Student: The target is an RNA polymerase sigma-70 region 4 domain-containing protein from Alloiococcus otitis: MTPREYFQQCLTLDHAVTEKQNQYELVKASILSASKISDVNVQSSPTRTHEDKLHRLFKLHDDVDKQVDELVDYKLKLSMEVNELSDDRYRMVLSERYFKGKTFEQIAQQHHYSVRWVRKLHEQALRAFEKLFPHKFMRTF

The starting binder is a nanobody: EVQLVESGGGLVQAGGSLRLSCVASGINLRRNLLAWYRQPPGNERDWVATIGSSLTAYADSVKGRFTVSRDNAKNTLYLQMNSLEPEDTATYYCWDFNSNIWGQGTLVTVSS

Co-folded model of the target and the binder:
């Protein structure tokens, strides 16, 4: 695993949480619409379809909770490791990119850097991280 | 409006205990990495503790004495401070990593 892949996992987990939360909201909205129909005509819909949506909603809720737990604890682990980097610029670029999800363009604008410099700083930060934690990126034997 | 509000600070004797609270409004902290920082008089803010979901991390100066916790149902972050020392005197801030929002702080004074 490369240092870039190690950090990319934060973005992958964050995206997975967002996608699962979106699915949850869609199923929840579907149940709300069916409930409004039930208030007017209780006998109109297949009960099995409503129960299937409720089971899916509970499953999605549980999945979101598990994924949130994983995401936040992964960010904590990485933030402690990033804080061991001595260079403030390396800590900043890795935190903005991977913990706050900012693009290189957003980081450059916010910090008054060129995008080219932010990309270079990012590569330097990943290499510094690899040197600080060589055991994470070594072949297992 | 998004706000973090610290409370529970005060004057305490060395060896005593305090529990700080940080209540969020206008945001849900469930998905967020949360931290406590402190600023001793005339000094920079120092990191104290960070909490994820099940994992915690502490500055060496507070390990074994301080415990960070969270209550997601109350949208609240806690810091239990035991065996307080005069060096722990500071304004304590909670911080939400995701929104980059700080509370206004709560003063803790530890007398010898």
């Amino acid at each position: 695993m490369t240092p870039r892949e190690y950090f990319q996992q934060c973005l992958t987990l964050d995206h997975a949480v967002t996608e699962k939360q979106n699915q949850y909201e869609l199923v929840k909205a579907s149940i709300l619409s069916a409930s409004k129909i039930s208030d007017v005509n209780v006998q109109s819909s297949p009960t099995r379809t409503h129960e299937d949506k409720l089971h899916r909603l509970f499953k999605l809720h549980d999945d979101v909770d598990k994924q949130v737990d994983e995401l936040v604890d992964y960010k904590l682990k990485l933030s402690m490791e990033v804080n061991e980097l001595s260079d403030d610029r390396y800590r900043m670029v890795l935190s903005e990119r991977y913990f706050k999800g900012k693009t290189f363009e957003q980081i450059a604008q916010q910090h008054h850097y060129s995008v080219r410099w932010v990309r270079k700083l990012h590569e330097q930060a990943l290499r510094a991280f690899e040197k600080l934690f060589p055991h994470k990126f070594m072949r297992t034997f | 409006e998004v706000q973090l509000v610290e409370s529970g600070g005060g004057l305490v004797q060395a060896g005593g205990s305090l529990r700080l609270s940080c209540v969020a409004s206008g945001i849900n902290l469930r998905r967020n990495l949360l931290a406590w920082y402190r600023q001793p008089p005339g000094n920079e803010r120092d990191w104290v503790a960070t909490i994820g979901s099940s994992l915690t991390a502490y500055a060496d100066s507070v390990k074994g004495r301080f415990t960070v916790s969270r209550d997601n149902a109350k949208n609240t972050l806690y810091l239990q401070m035991n065996s307080l020392e005069p060096e722990d005197t500071a304004t304590y801030y909670c911080w939400d990593f995701n929104s980059n929002i700080w509370g206004q702080g709560t003063l803790v004074t530890v007398s010898s």

Where do they meet?

Tutor: On an acid-rich helical surface. Numbering each chain sequentially, CDR1 and CDR2 reach target D14, D65, D69 and D73, while binder L33, W47, T50 and A57 cover target L76 and M80. The structures and binding effects are all computed, and only experiments could confirm them.

Student: The first round swaps S53G in CDR2. The serine hydrogen-bonds to target D69, and its backbone to target D73. What happens?

Tutor: The modelled interaction gets stronger, making this the running best. Only the backbone bond remains, while binder L33 gains target V72 and binder L55 loses target L76. Glycine may let the loop settle more comfortably.

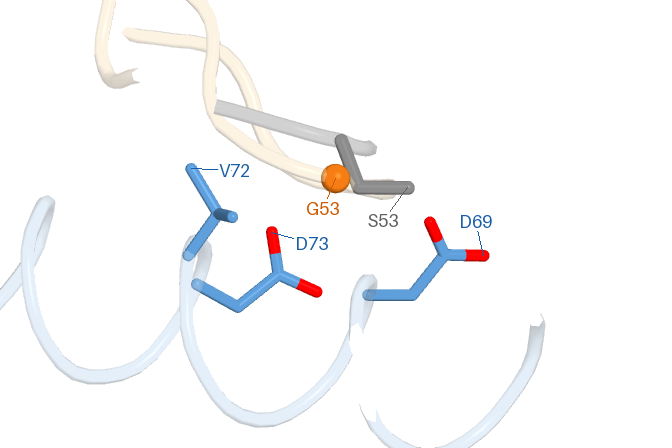
S53G beside target D69, V72 and D73, with the old side chain gray, the new residue orange and the target blue. Only one of the repeated predictions is pictured each time, with dashes for its possible hydrogen bonds; the description keeps to bonds found in a majority of the models.

Student: Next come N32S, S54R, F97M and N100D. Binder N32 grazes target V72, S54 hydrogen-bonds to target D73, F97 rests on target F99, and N100 brushes target K100.

Tutor: Together they are expected to help, and all join the running best. R54 keeps the backbone bond and forms a salt bridge with target D69. In CDR3, M97 adds target S79, and D100 pairs with target K100, despite nearing the like-charged target E96. S32 stays peripheral. The charge pairs plausibly contribute, but no swap is isolated.

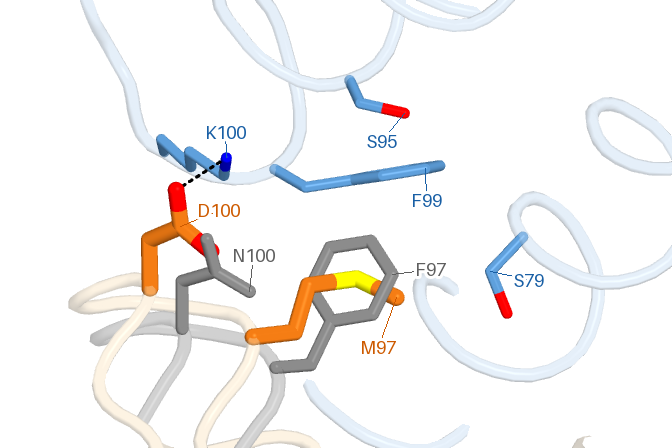
F97M and N100D with target S79, F99 and K100.

Student: What about G53E, where the glycine backbone bonds to target D73?

Tutor: That is expected to hurt badly, and no reliable binding arrangement emerges. Glutamate probably crowds the loop and is repelled by the target's acids.

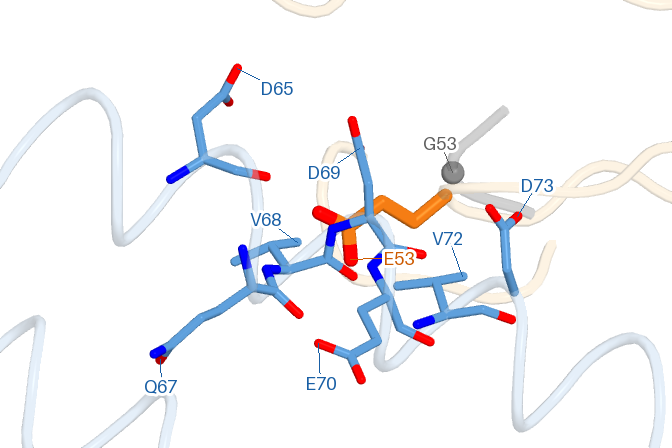
G53E laid onto the earlier pose, near target D69, E70 and D73.

Student: And R30I in CDR1? The arginine forms salt bridges with target D65 and D69, bonds to the former's backbone and lies against target V68.

Tutor: The modelled interaction weakens. Isoleucine only skims target V68 and V72, apparently too little to replace the charge pairing.

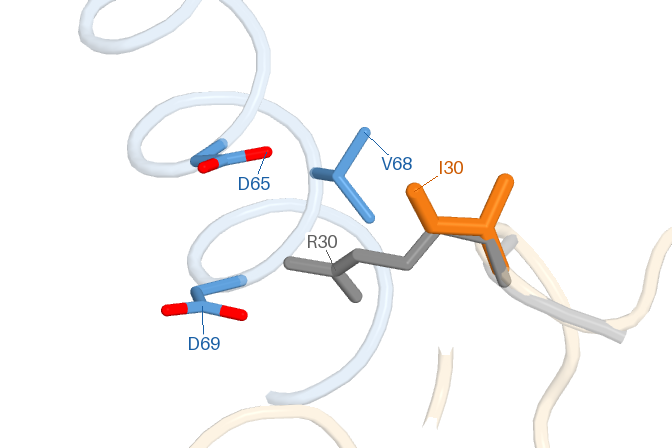
R30I with target D65, V68 and D69.

Student: Its neighbour R31 pairs with target D14, hydrogen-bonds to that backbone and target T18, and touches target V17 and V68. What does R31I do?

Tutor: Predicted binding gets much weaker. Only the contact with target V68 survives. Arginine seems to do two jobs, packing with its long stem and bonding with its charged tip.

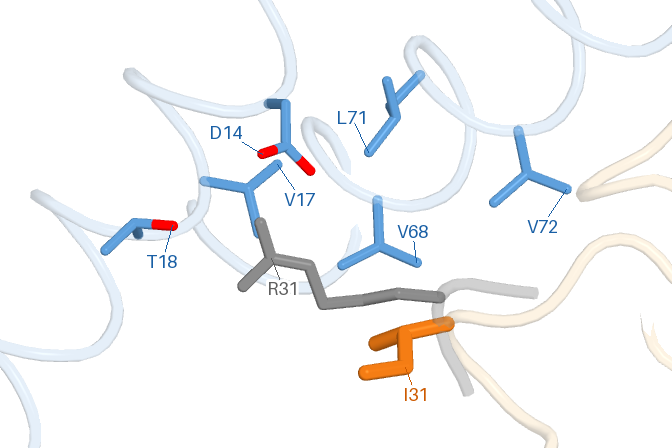
R31I with target D14, V17, T18 and V68.

Student: How does L55M fare? The leucine touches target D73 and bonds to it through the backbone.

Tutor: The prediction is essentially unchanged, so leucine stays. Methionine keeps those contacts and adds target L76, showing that an extra contact need not pay off.

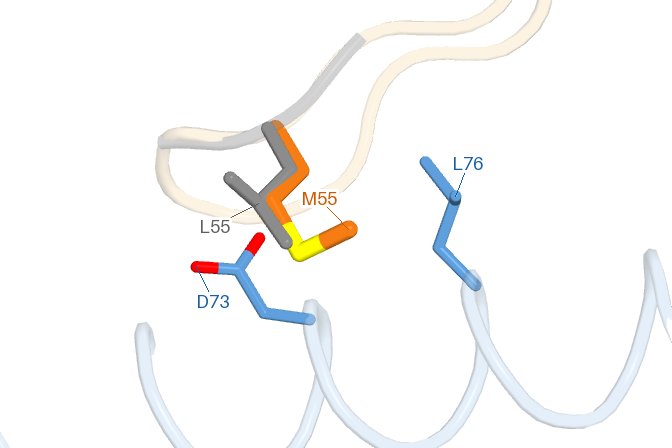
L55M with target D73 and L76.

Student: S32A changes a CDR1 serine that hardly reaches target V72. Does it matter?

Tutor: It is expected to hurt. Alanine is just as peripheral, while binder N98 gains a hydrogen bond to target K75 and M97 loses target S79. The effect may be indirect, through loop positioning.

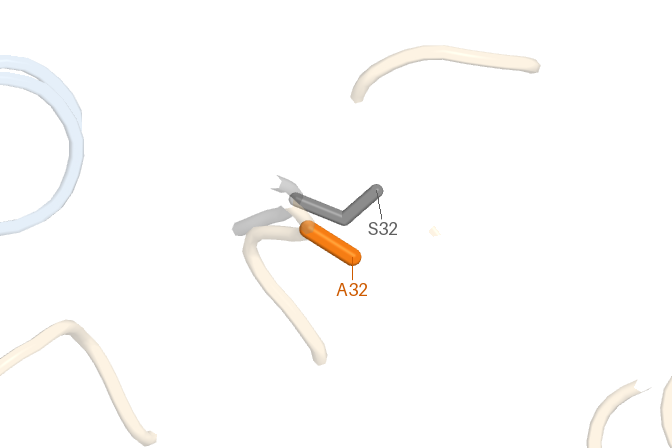
S32A, with no target residue close enough to draw.

Student: In CDR3, N98 lightly contacts target K75, F99 and K100. What about N98Q?

Tutor: Modelled binding holds about level, and asparagine stays. Glutamine hydrogen-bonds to target K75, but M97 loses target S79, so the changes may cancel.

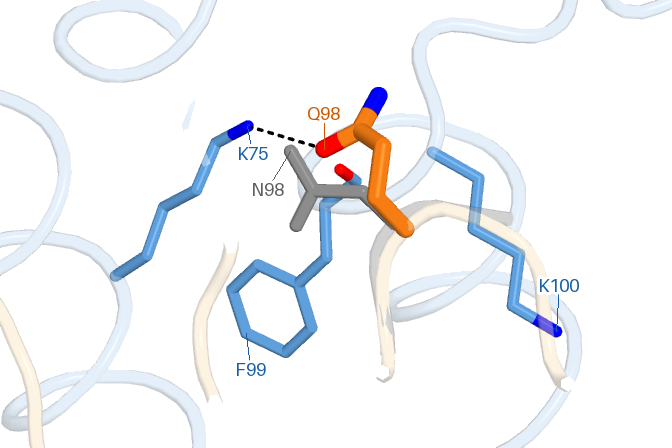
N98Q with target K75, F99 and K100.

Student: Another round combines I51W, G52R, L55M and D100T. Binder I51 grazes target L76, and G52 skims target V72, D73 and L76. L55 holds target D73, and D100 pairs with target K100.

Tutor: The set is expected to hurt greatly, leaving no dependable pose. L55M is neutral alone, so suspicion falls on added bulk in CDR2 or the lost salt bridge.

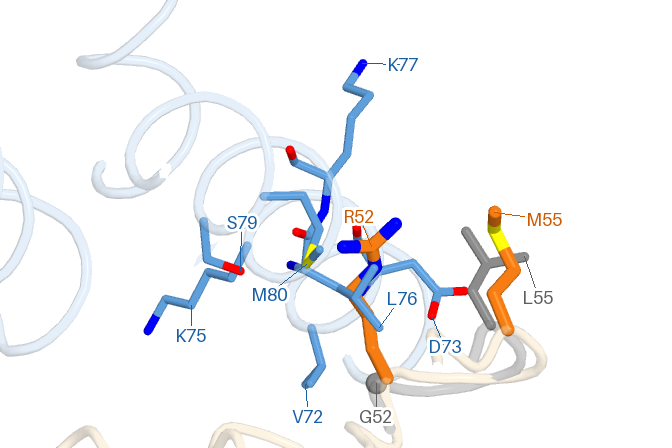
G52R and L55M laid onto the earlier pose, near target V72, D73 and L76.

Student: Back at N98, with its faint contacts around target K75, what does N98M give?

Tutor: A weaker modelled interaction. Methionine leans on target K75, and binder R30 adds packing against target D65. These contacts don't explain the decline.

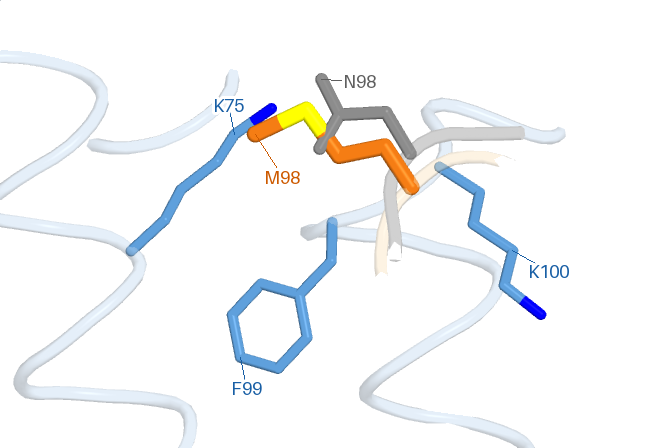
N98M with target K75, F99 and K100.

Student: And R54Y, replacing the arginine paired with target D69?

Tutor: Computed binding weakens sharply. Tyrosine lies against target D69 and D73 and keeps the backbone bond, but the salt bridge goes, and binder R30 loses target V68. A ring seems a poor substitute for positive charge here.

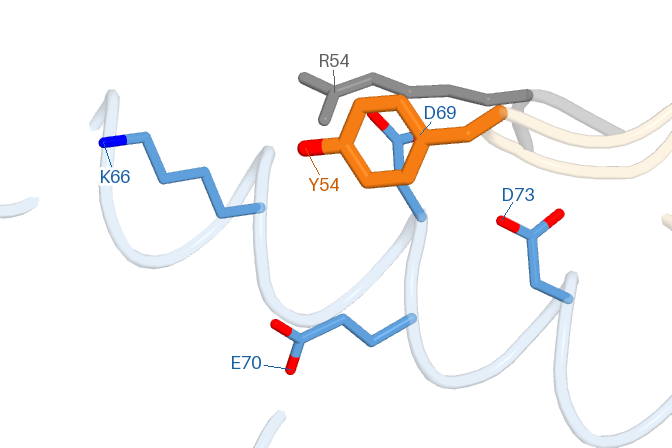
R54Y with target D69, E70 and D73.

Student: S32T keeps a hydroxyl where serine just brushes target V72. What follows?

Tutor: The swap is expected to hurt. Threonine makes the same faint contact, and M97 again loses target S79. Since alanine also falls short, both small size and the hydroxyl may matter.

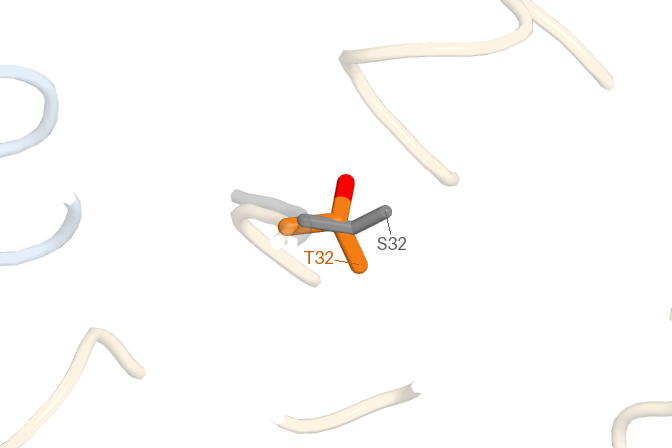
S32T, with no target residue within drawing distance.

Student: Consider G53A, R54T, T56A and M97F. The G53 and R54 backbones bond to target D73, R54 pairs with target D69, T56 grazes target L76, and M97 meets target S79 and F99.

Tutor: The modelled interaction becomes far weaker. A53 touches target D69, T54 trades the salt bridge for another hydrogen bond to target D73, and A56 and F97 keep similar contacts. Binder R30 and R31 lose their bonds to the target backbone. Lost charge and a shifted CDR1 could both contribute.

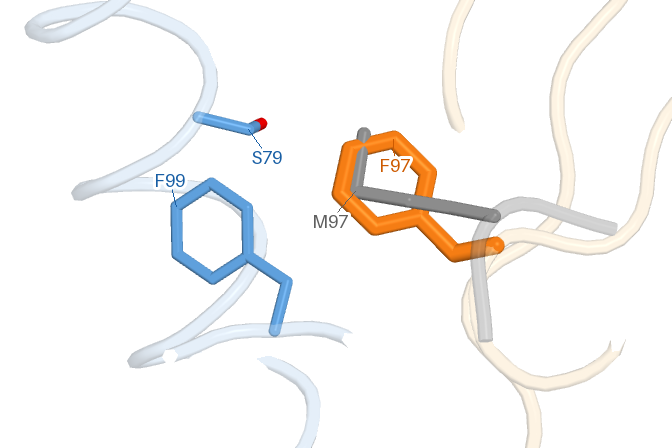
M97F with target S79 and F99.

Student: What of R30H, T50V, G52V and M97W? R30 bridges target D65 and D69, T50 rests on target L76, G52 skims that helix, and M97 touches target S79 and F99.

Tutor: They are expected to hurt severely, and the binder cannot be placed with confidence. Lost salt bridges or crowding are plausible causes, but cannot be separated.

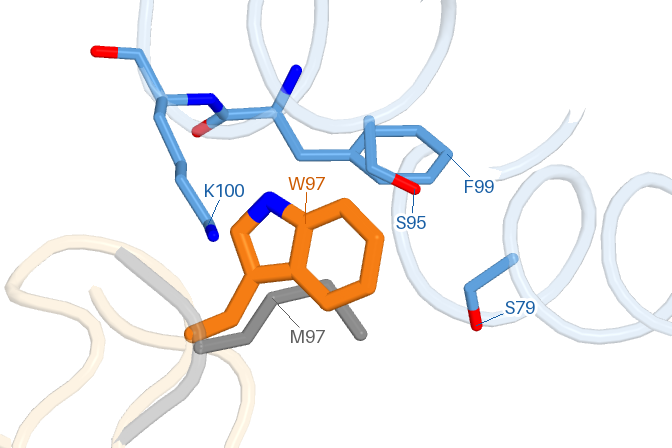
M97W laid onto the earlier pose, near target S79, F99 and K100.

Student: And T50V, G52L, A57H and N98D? T50 and G52 sit by target L76, A57 contacts target M80, and N98 brushes target K75.

Tutor: Predicted binding is much weaker, with no trustworthy pose. Every set that enlarges G52 ends this way, suggesting little room there, though that swap never occurs alone.

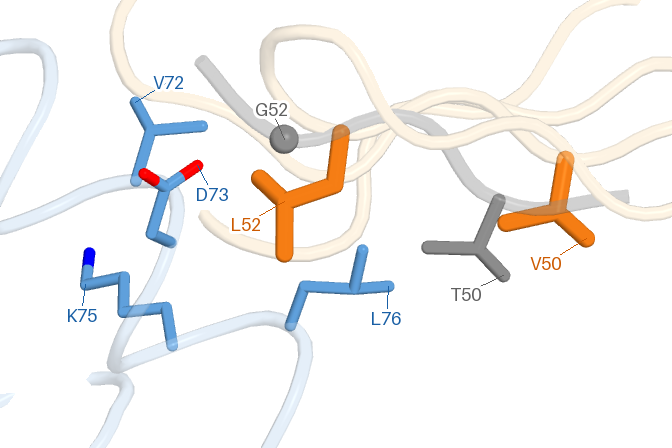
G52L and T50V with target V72, D73, K75 and L76.

Student: Which design is best overall?

Tutor: The one carrying N32S, S53G, S54R, F97M and N100D. It has a confidently modelled interface and is predicted to bind far better than the start: EVQLVESGGGLVQAGGSLRLSCVASGINLRRSLLAWYRQPPGNERDWVATIGGRLTAYADSVKGRFTVSRDNAKNTLYLQMNSLEPEDTATYYCWDMNSDIWGQGTLVTVSS

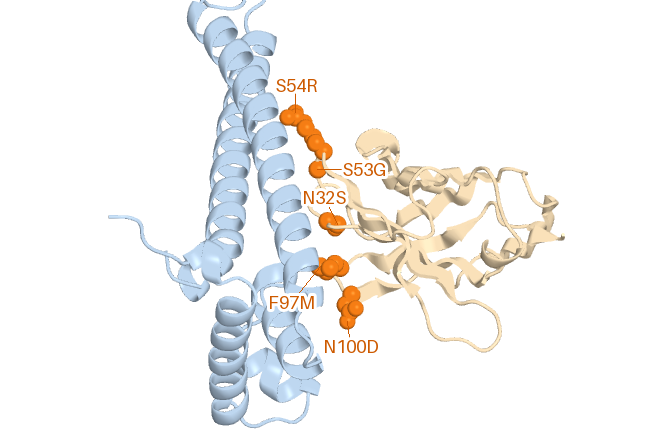
The final complex, with the target pale blue, the binder pale orange and changed side chains as orange spheres.

Student: So what does this target want from a binder?

Tutor: The predictions favor arginines at binder positions 30, 31 and 54, facing target D14, D65 and D69, with the backbone of binder residues 53 to 55 bonding to target D73. Binder L33, W47, T50 and A57 supply packing around target L76 and M80. Binder M97 and D100 suit target F99 and K100, though their support comes only from combined swaps.

In the binder, the predictions also favor serine at 32, glycine at 53 and probably 52, leucine or methionine at 55, and an amide at 98. They argue against trading the arginines for uncharged side chains, putting an acid at 53, or crowding the CDR2 turn.